# Tuning a minibinder against a bacterial GIY-YIG protein

The starting design is a 77-residue helical minibinder that rests its second and third helices against a bacterial GIY-YIG domain-containing protein.

Target sequence: MAFDIDFGERGLIKEHIWKFLLFPEHWNNPANGIPHNLTWNEVPFNNAQINNVPADKKGIYCFVVKPDFNKLFETRYLFYIGQTTRSFRVRYKEYLDDQEGKGKPRPKVFTMLKLWKDCLHFYYADLVDDNHIEECEVKLLNTFVPKVNTDIPIAKIKPELKNIYE

Starting binder: MSEEVRQMYERIEEAKKNLRPKEFLSFLDKNFEAFQEGYDQKNEDQKALYVYFREQIDYAERKAKEDRRARNARAAQ

The two are predicted to dock like this:
Amino acid sequence: MAFDIDFGERGLIKEHIWKFLLFPEHWNNPANGIPHNLTWNEVPFNNAQINNVPADKKGIYCFVVKPDFNKLFETRYLFYIGQTTRSFRVRYKEYLDDQEGKGKPRPKVFTMLKLWKDCLHFYYADLVDDNHIEECEVKLLNTFVPKVNTDIPIAKIKPELKNIYE
Amino acid sequence: MSEEVRQMYERIEEAKKNLRPKEFLSFLDKNFEAFQEGYDQKNEDQKALYVYFREQIDYAERKAKEDRRARNARAAQ
Repeated sequence: MAFDIDFGERGLIKEHIWKFLLFPEHWNNPANGIPHNLTWNEVPFNNAQINNVPADKKGIYCFVVKPDFNKLFETRYLFYIGQTTRSFRVRYKEYLDDQEGKGKPRPKVFTMLKLWKDCLHFYYADLVDDNHIEECEVKLLNTFVPKVNTDIPIAKIKPELKNIYE
Repeated sequence: MSEEVRQMYERIEEAKKNLRPKEFLSFLDKNFEAFQEGYDQKNEDQKALYVYFREQIDYAERKAKEDRRARNARAAQ
């Protein structure tokens, strides 16, 4: 069946079709080893919020898309997990620059930053020790398996999980 | 290419040779902040230097991680 929309509009629709691992039993499995002491903080992702992101903290961050449609549809979509051993504010600024075309972000990261910019949020949990940060990132990646991360060749995702969205 | 941009490339490459990765990362962060205060996105040489800074920061982070892993392996002996 042919679509009634032109090819340009079909391309936009396909970019907005996204897959997620919605598996609460797996997420909640203690064997995943996620630290119980993670404290998550949230800011909207835009230039106006940069001073609300800590300049002196490091740890794990996530990009979460939070669409809101008048109580009919209120949810959180986990799109990307990352970490920084430098500073949350520095990393947040780098992503703001990427969104505006100043850097060379990976294509799927750029798509995320552009297509959902009006409902994109930055979540972060500070950690002190760099080894702990690295370990925590690996555990979170293999628990939630965000699709953007599976497209990154060097991501520390188990081989059996890398292709689940194909 | 302007002399200021060329000198910055030289300073970055010299620091890369002489500093440990974590120290190089600190050098990059400081100089990148200063560079961005005068940034002109209409200047093609500065746009290229911006990208170079971002690439060197990624490199330095990767190497600092490798150094940390090597230290941890020695400490486990």

The binder's Leu25, Asp29 and Glu61 gather around the target's loop residue Arg86. Its Gln36, Tyr50, Val51 and Arg54 meet a charged target helix bearing Lys93, Glu94, Asp97 and Asp98, and the loop that follows, with Lys102 and Lys104. Farther along the binder's third helix, Lys65, Arg68, Arg69 and Asn72 face a largely acidic target patch of Asp130, Asn131 and Glu134.

All structures and binding effects described here are computed predictions, with nothing measured. Each candidate makes its replacements in the best design so far and is compared with it.

## 1. Isoleucine 57 to glutamate

Replacing the binder's isoleucine 57 with glutamate is predicted to leave binding about the same. Ile57, in the third helix, only grazes the target's Arg86 and Glu94. Glutamate forms a salt bridge with the arginine but sits near the like-charged Glu94, so attraction and repulsion may cancel. The starting design stays.

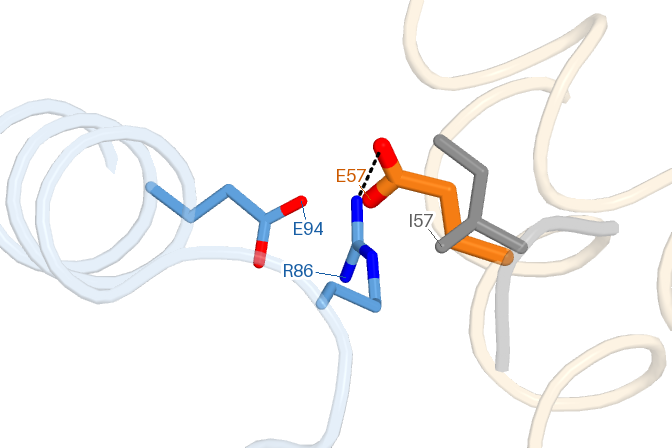
Isoleucine 57 to glutamate beside target Arg86 and Glu94, with the old side chain gray, the new one orange and target residues blue. Here and below, any dashes link polar atoms that lie close in one sampled model; the text follows the consensus of the predictions, so the two can differ.

## 2. Replacements at 29, 55, 65 and 68

Aspartate 29 to leucine, glutamate 55 to lysine, lysine 65 to asparagine and arginine 68 to tyrosine are together predicted to weaken binding greatly. The candidate has no reliable placement on the target. Losing the charges that pair with target Arg86, Asp130 and Glu134 is a plausible cause, though no single replacement can be blamed.

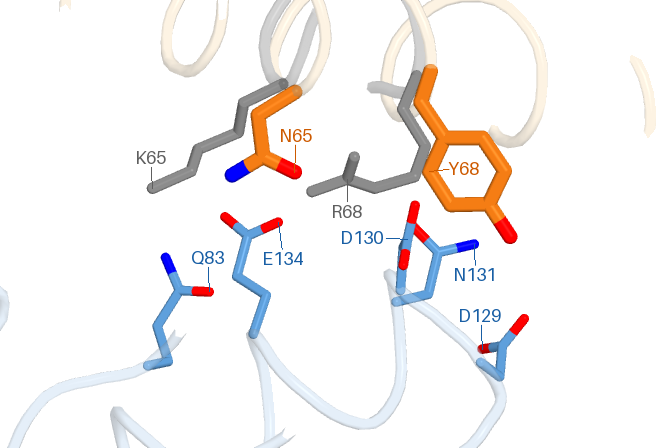
Arginine 68 to tyrosine and lysine 65 to asparagine, overlaid on the earlier pose near target Asp130, Asn131 and Glu134.

## 3. Arginine 54 to lysine

Changing arginine 54 to lysine is predicted to impair binding. From the binder's third helix, Arg54 lies against target Glu94 and forms a salt bridge with Asp98, despite the positive Arg91 nearby. Lysine keeps the bridge and escapes that repulsion, but loses the Glu94 contact. Arginine's broad, flat tip may suit this spot better than charge alone, and it stays.

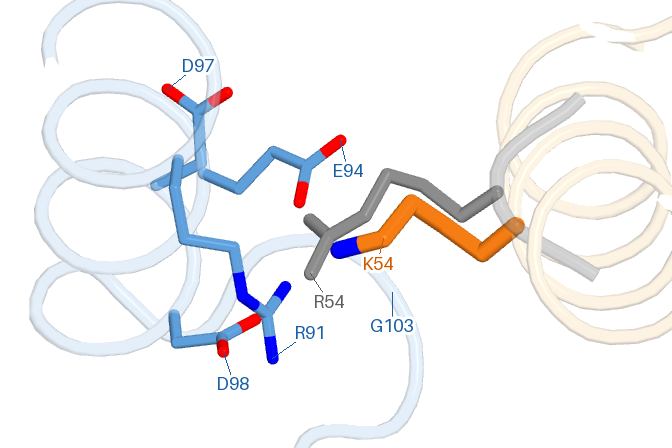
Arginine 54 to lysine among target Arg91, Glu94, Asp97 and Asp98.

## 4. Replacements at 29, 41, 50 and 68

This candidate combines aspartate 29 to tryptophan, glutamine 41 to aspartate, tyrosine 50 to lysine and arginine 68 to alanine. Predicted binding is far weaker, and its position on the target is uncertain. It gives up side chains that hold the target's Arg86, Asp97 and Asp130 region, so the damage could come from anywhere along the interface.

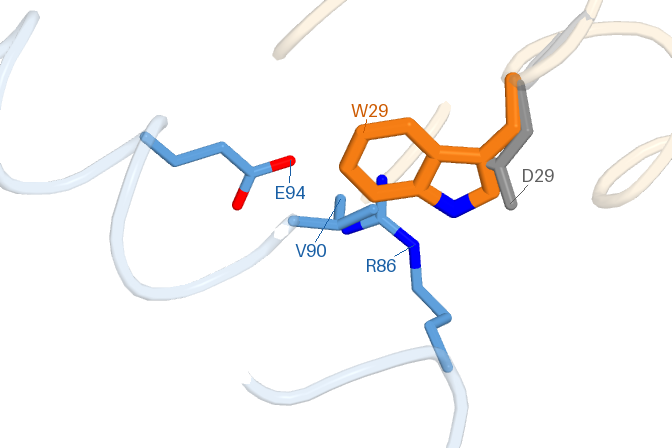
Aspartate 29 to tryptophan, overlaid on the earlier pose beside target Arg86, Val90 and Glu94.

## 5. Replacements at 25, 50, 54 and 69

Leucine 25 to aspartate, tyrosine 50 to glutamate, arginine 54 to lysine and arginine 69 to glutamate are predicted to impair binding severely as a group. No dependable complex emerges. The binder's Tyr50 and Arg69 originally meet target Asp97 and Glu134, so glutamates there would probably set acid against acid.

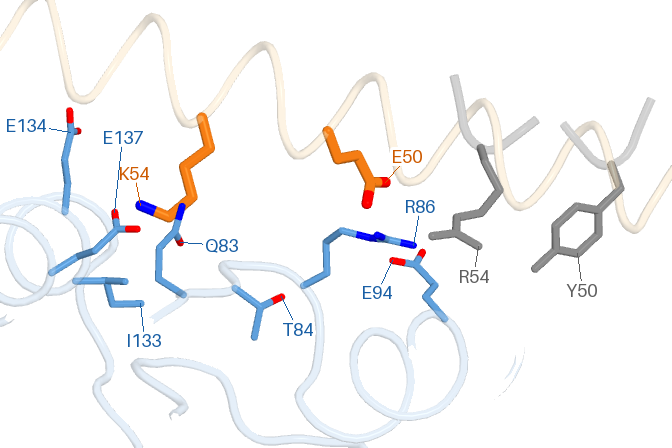
Arginine 54 to lysine and tyrosine 50 to glutamate, overlaid on the earlier pose, with target residues including Arg86, Glu94 and Glu134.

## 6. Glutamate 14 to alanine

With glutamate 14 changed to alanine, predicted binding is essentially unchanged. The position lies in the binder's first helix, and neither side chain makes lasting contact with the target. The replacement is not kept.

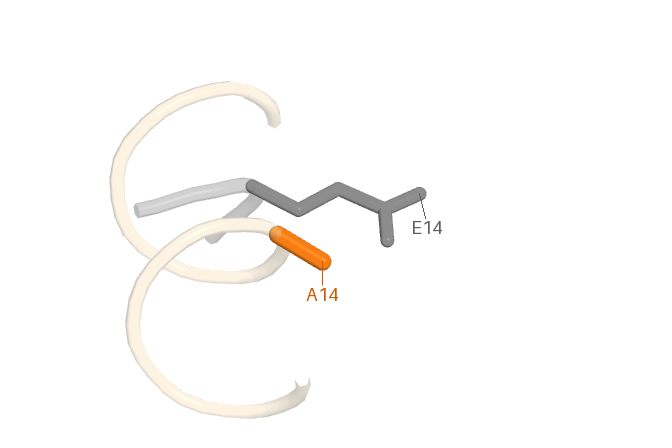
Glutamate 14 to alanine, with no target residue close enough to draw.

## 7. Replacements at 51, 55, 61 and 68

Valine 51 to asparagine, glutamate 55 to threonine, glutamate 61 to valine and arginine 68 to asparagine jointly bring a steep predicted weakening of binding. The modelled binder finds no convincing seat. All lie in its third helix, which likely suffers from losing both Glu61's salt bridge to target Arg86 and Arg68's reach into the acidic patch.

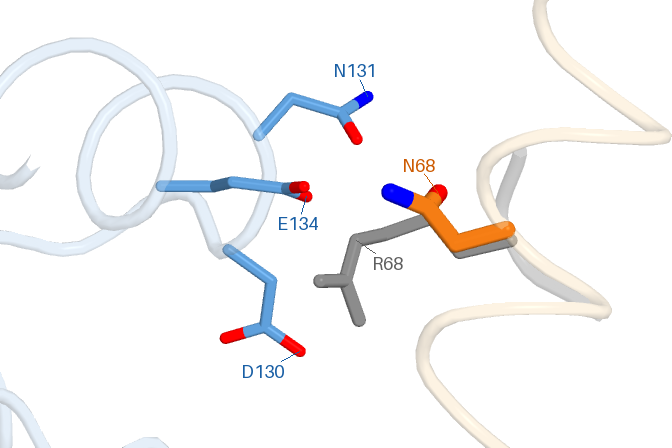
Arginine 68 to asparagine, overlaid on the earlier pose near target Asp130, Asn131 and Glu134.

## 8. Replacements at 25, 29, 61 and 65

Here leucine 25 to isoleucine, aspartate 29 to asparagine, glutamate 61 to lysine and lysine 65 to arginine are predicted to weaken binding sharply. The docking is too uncertain to read new contacts. Target Arg86 loses its acidic partners and is offered a lysine instead, which may be the trouble. The starting design remains the best design so far.

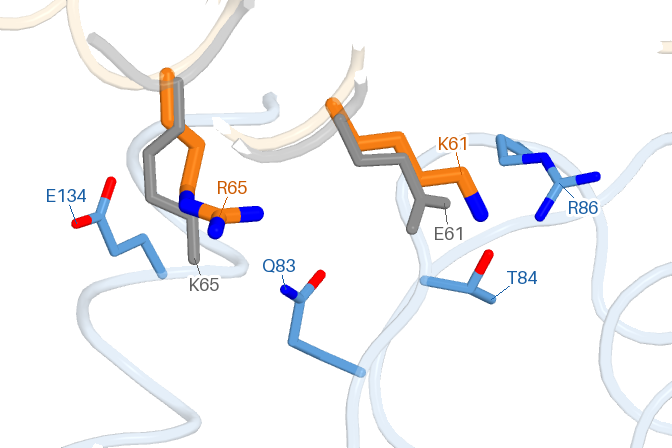
Glutamate 61 to lysine and lysine 65 to arginine, overlaid on the earlier pose near target Arg86 and Glu134.

## 9. Isoleucine 57 to valine

Trimming isoleucine 57 to valine is predicted to strengthen binding. Like isoleucine, valine only skims target Arg86 and Glu94, so its own contacts do not explain the gain. Elsewhere, the binder's Lys22 gains a salt bridge to target Asp130, and its Gln36 shifts a hydrogen bond from target Lys93 to Asp97. The smaller side chain may let the binder settle differently. Val57 is carried forward.

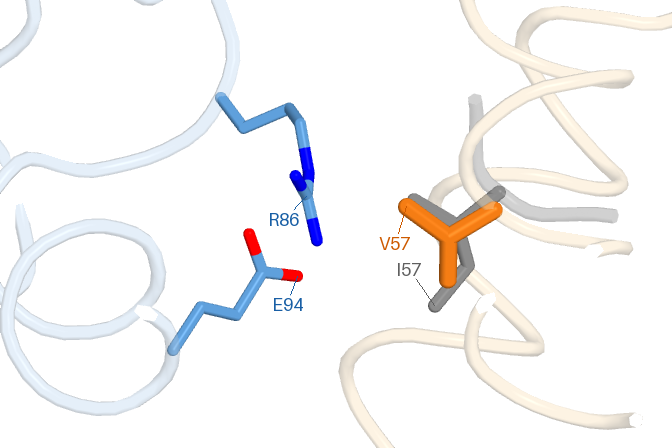
Isoleucine 57 to valine beside target Arg86 and Glu94.

## 10. Phenylalanine 32 to lysine

Binding is predicted to weaken when phenylalanine 32 becomes lysine. In the binder's second helix, Phe32 lightly brushes target Glu94 and Asp97. Lysine might seem a natural partner for those acids, but it forms no salt bridge and leans on target Val90 instead. The binder's Glu61 also loses its packing against target Arg86. The ring may help seat the helices, and it is retained.

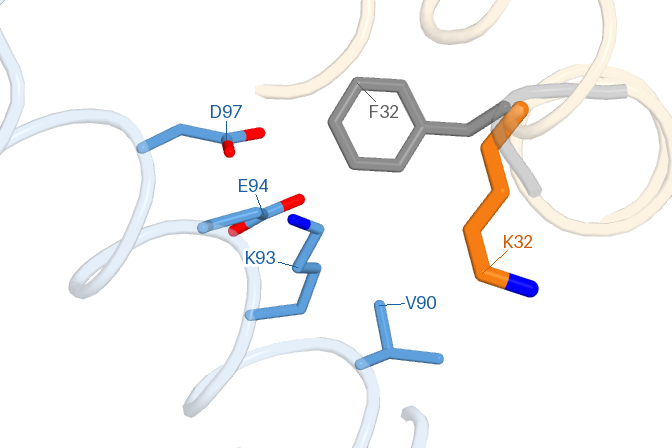
Phenylalanine 32 to lysine near target Val90, Lys93, Glu94 and Asp97.

## 11. Replacements at 25, 57, 61 and 65

Leucine 25 to valine, valine 57 to leucine, glutamate 61 to glutamine and lysine 65 to arginine are predicted to impair binding heavily. The binder's Val25, Leu57 and Gln61 all touch target Arg86, but at 61 a hydrogen bond replaces the salt bridge. Its Arg65 lies against target Glu134 while approaching the positive Lys156. Poorer charge matching could explain the loss, though the replacements cannot be separated. None is kept.

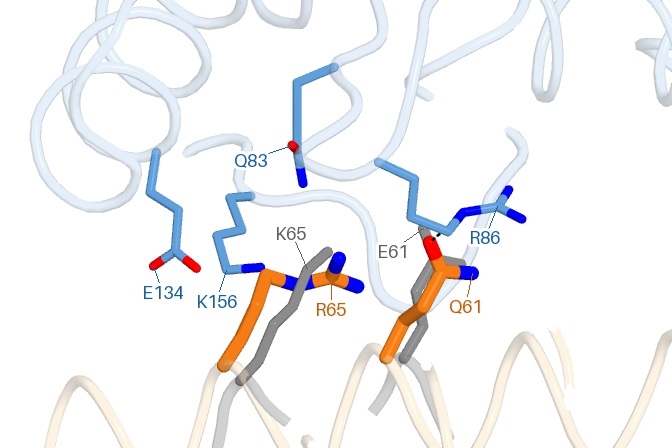
Lysine 65 to arginine and glutamate 61 to glutamine, with target Arg86, Glu134 and Lys156.

## 12. Replacements at 22, 61, 65 and 68

A large predicted loss of binding follows lysine 22 to phenylalanine, glutamate 61 to lysine, lysine 65 to glutamate and arginine 68 to lysine. The candidate cannot be placed with confidence. In the previous arrangement, its Lys61 would face target Arg86 and its Glu65 target Glu134, both likely repulsive, while Phe22 could not form the salt bridge to target Asp130.

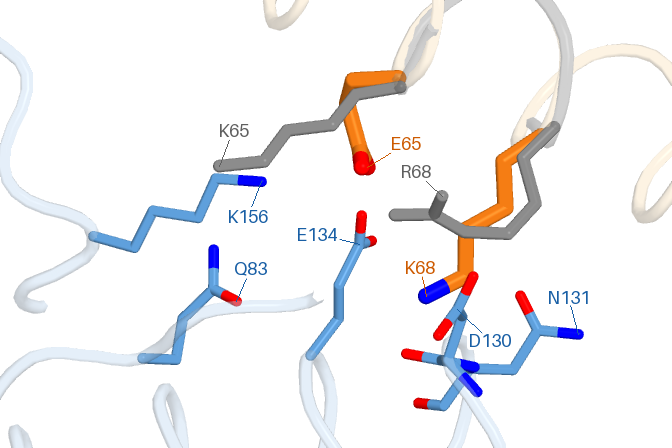
Arginine 68 to lysine and lysine 65 to glutamate, overlaid on the earlier pose near target Asp130, Asn131 and Glu134.

## 13. Glutamine 36 to serine

Shortening glutamine 36 to serine is predicted to improve binding. Gln36, in the binder's second helix, hydrogen bonds to target Asp97. Serine keeps that partner and adds bonds to target Lys93 and Lys102, with the backbone also bonding to the latter. The binder's Phe32 now rests against target Lys93 too. A short polar side chain seems to allow a closer approach to the target loop. Ser36 joins Val57 in the best design so far.

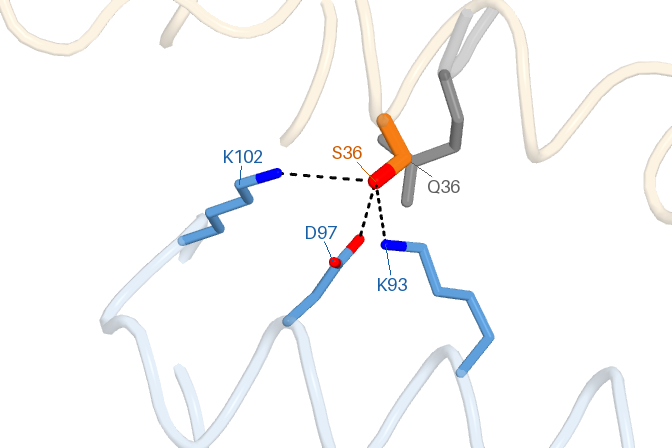
Glutamine 36 to serine with target Lys93, Asp97 and Lys102.

## 14. Arginine 68 to tyrosine

On its own, arginine 68 to tyrosine is predicted to weaken binding greatly. The binder's Arg68 forms salt bridges with target Asp130 and Glu134 and a hydrogen bond with Asn131. Tyrosine lies against Asp130 and Asn131 but makes none of those bonds, suggesting that bulk cannot stand in for charge and hydrogen bonding here. The binder's distant Ser36 also loses a bond to target Lys102. Arg68 stays.

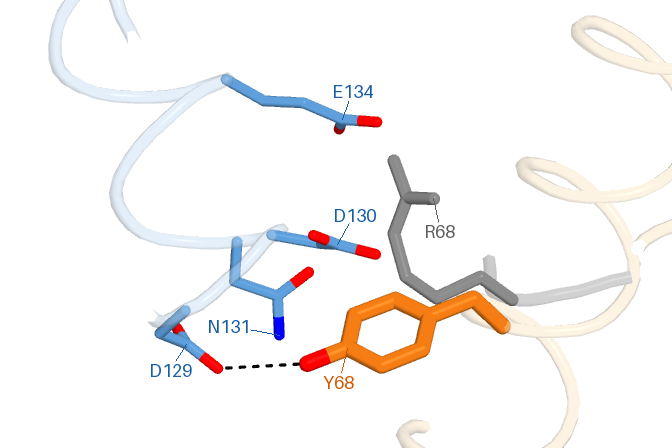
Arginine 68 to tyrosine near target Asp130, Asn131 and Glu134.

## 15. Aspartate 29 to asparagine

Aspartate 29 to asparagine is predicted to impair binding severely. Asparagine is nearly the same shape and still touches target Arg86, but the salt bridge and a contact with target Val90 disappear. The binder's Ser36 also loses its bonds to target Lys102. The negative charge evidently matters more than any repulsion from nearby target Glu94, and Asp29 stays.

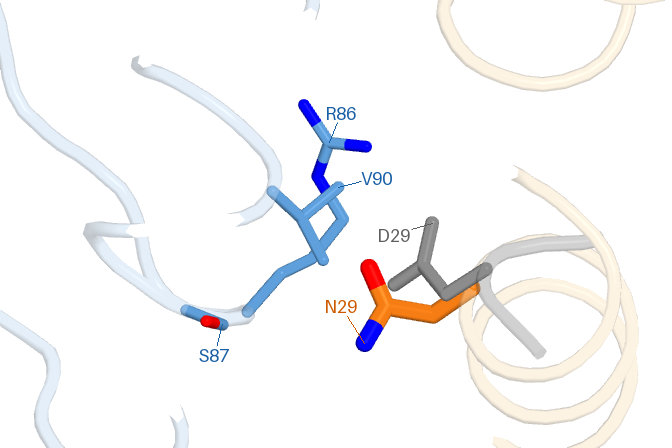
Aspartate 29 to asparagine beside target Arg86, Ser87 and Val90.

## 16. Replacements at 33, 41, 67 and 69

Glutamate 33 to aspartate, glutamine 41 to proline, aspartate 67 to glutamate and arginine 69 to histidine are together predicted to strengthen binding. The binder's Asp33 forms a salt bridge to target Lys93, where Glu33 had no stable contact. His69 trades arginine's salt bridge to target Glu134 for a hydrogen bond and avoids the repulsion from Lys156.

The binder's Lys65 now bridges to target Glu134, while its Arg68 loses the bridge to Asp130. Positions 41 and 67 make no persistent target contact before or after. No replacement can take sole credit, and all four are kept.

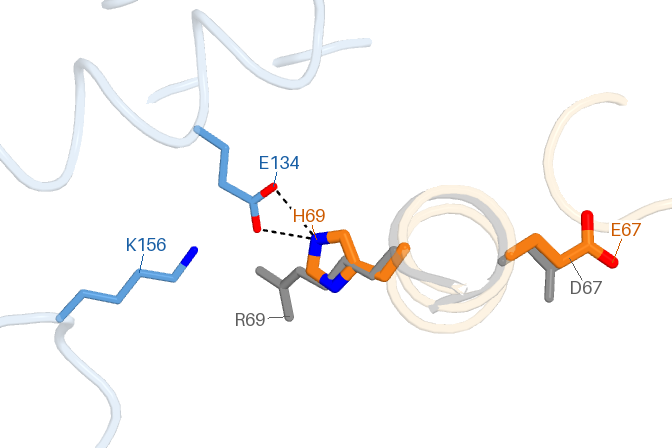
Arginine 69 to histidine and aspartate 67 to glutamate, with target Glu134 and Lys156.

## The final design

Candidate 16 is the overall best, carrying Asp33, Ser36, Pro41, Val57, Glu67 and His69. Its interface is modelled with confidence, and it is predicted to bind far more strongly than the starting design.

Final binder: MSEEVRQMYERIEEAKKNLRPKEFLSFLDKNFDAFSEGYDPKNEDQKALYVYFREQVDYAERKAKEERHARNARAAQ

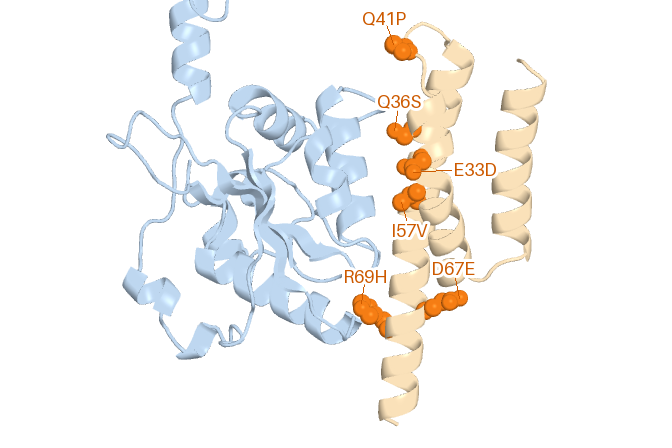
The final complex, with the target pale blue, the binder pale orange and side chains that differ from the start as orange spheres.

## What this target wants

The predictions favor acidic binder residues around target Arg86, with Leu25 packed alongside. Aspartate at 29 has direct support, while glutamate at 61 was only replaced in combinations, all unfavorable.

Along the target's charged helix and the Lys102 loop, they favor a small hydrogen-bonding serine at binder position 36, phenylalanine at 32, arginine at 54 and a compact valine at 57. The binder's Tyr50 and Val51 pack against the loop and its Asp33 pairs with target Lys93, though none was tested alone.

At the target's Asp130, Asn131 and Glu134, the predictions favor arginine at binder position 68, supported in the final model by Lys65, His69 and Asn72.

They argue against neutralizing the binder's Asp29, putting tyrosine at 68 or lysine at 32 or 54, and, less directly, facing target Arg86 or Glu134 with a like charge.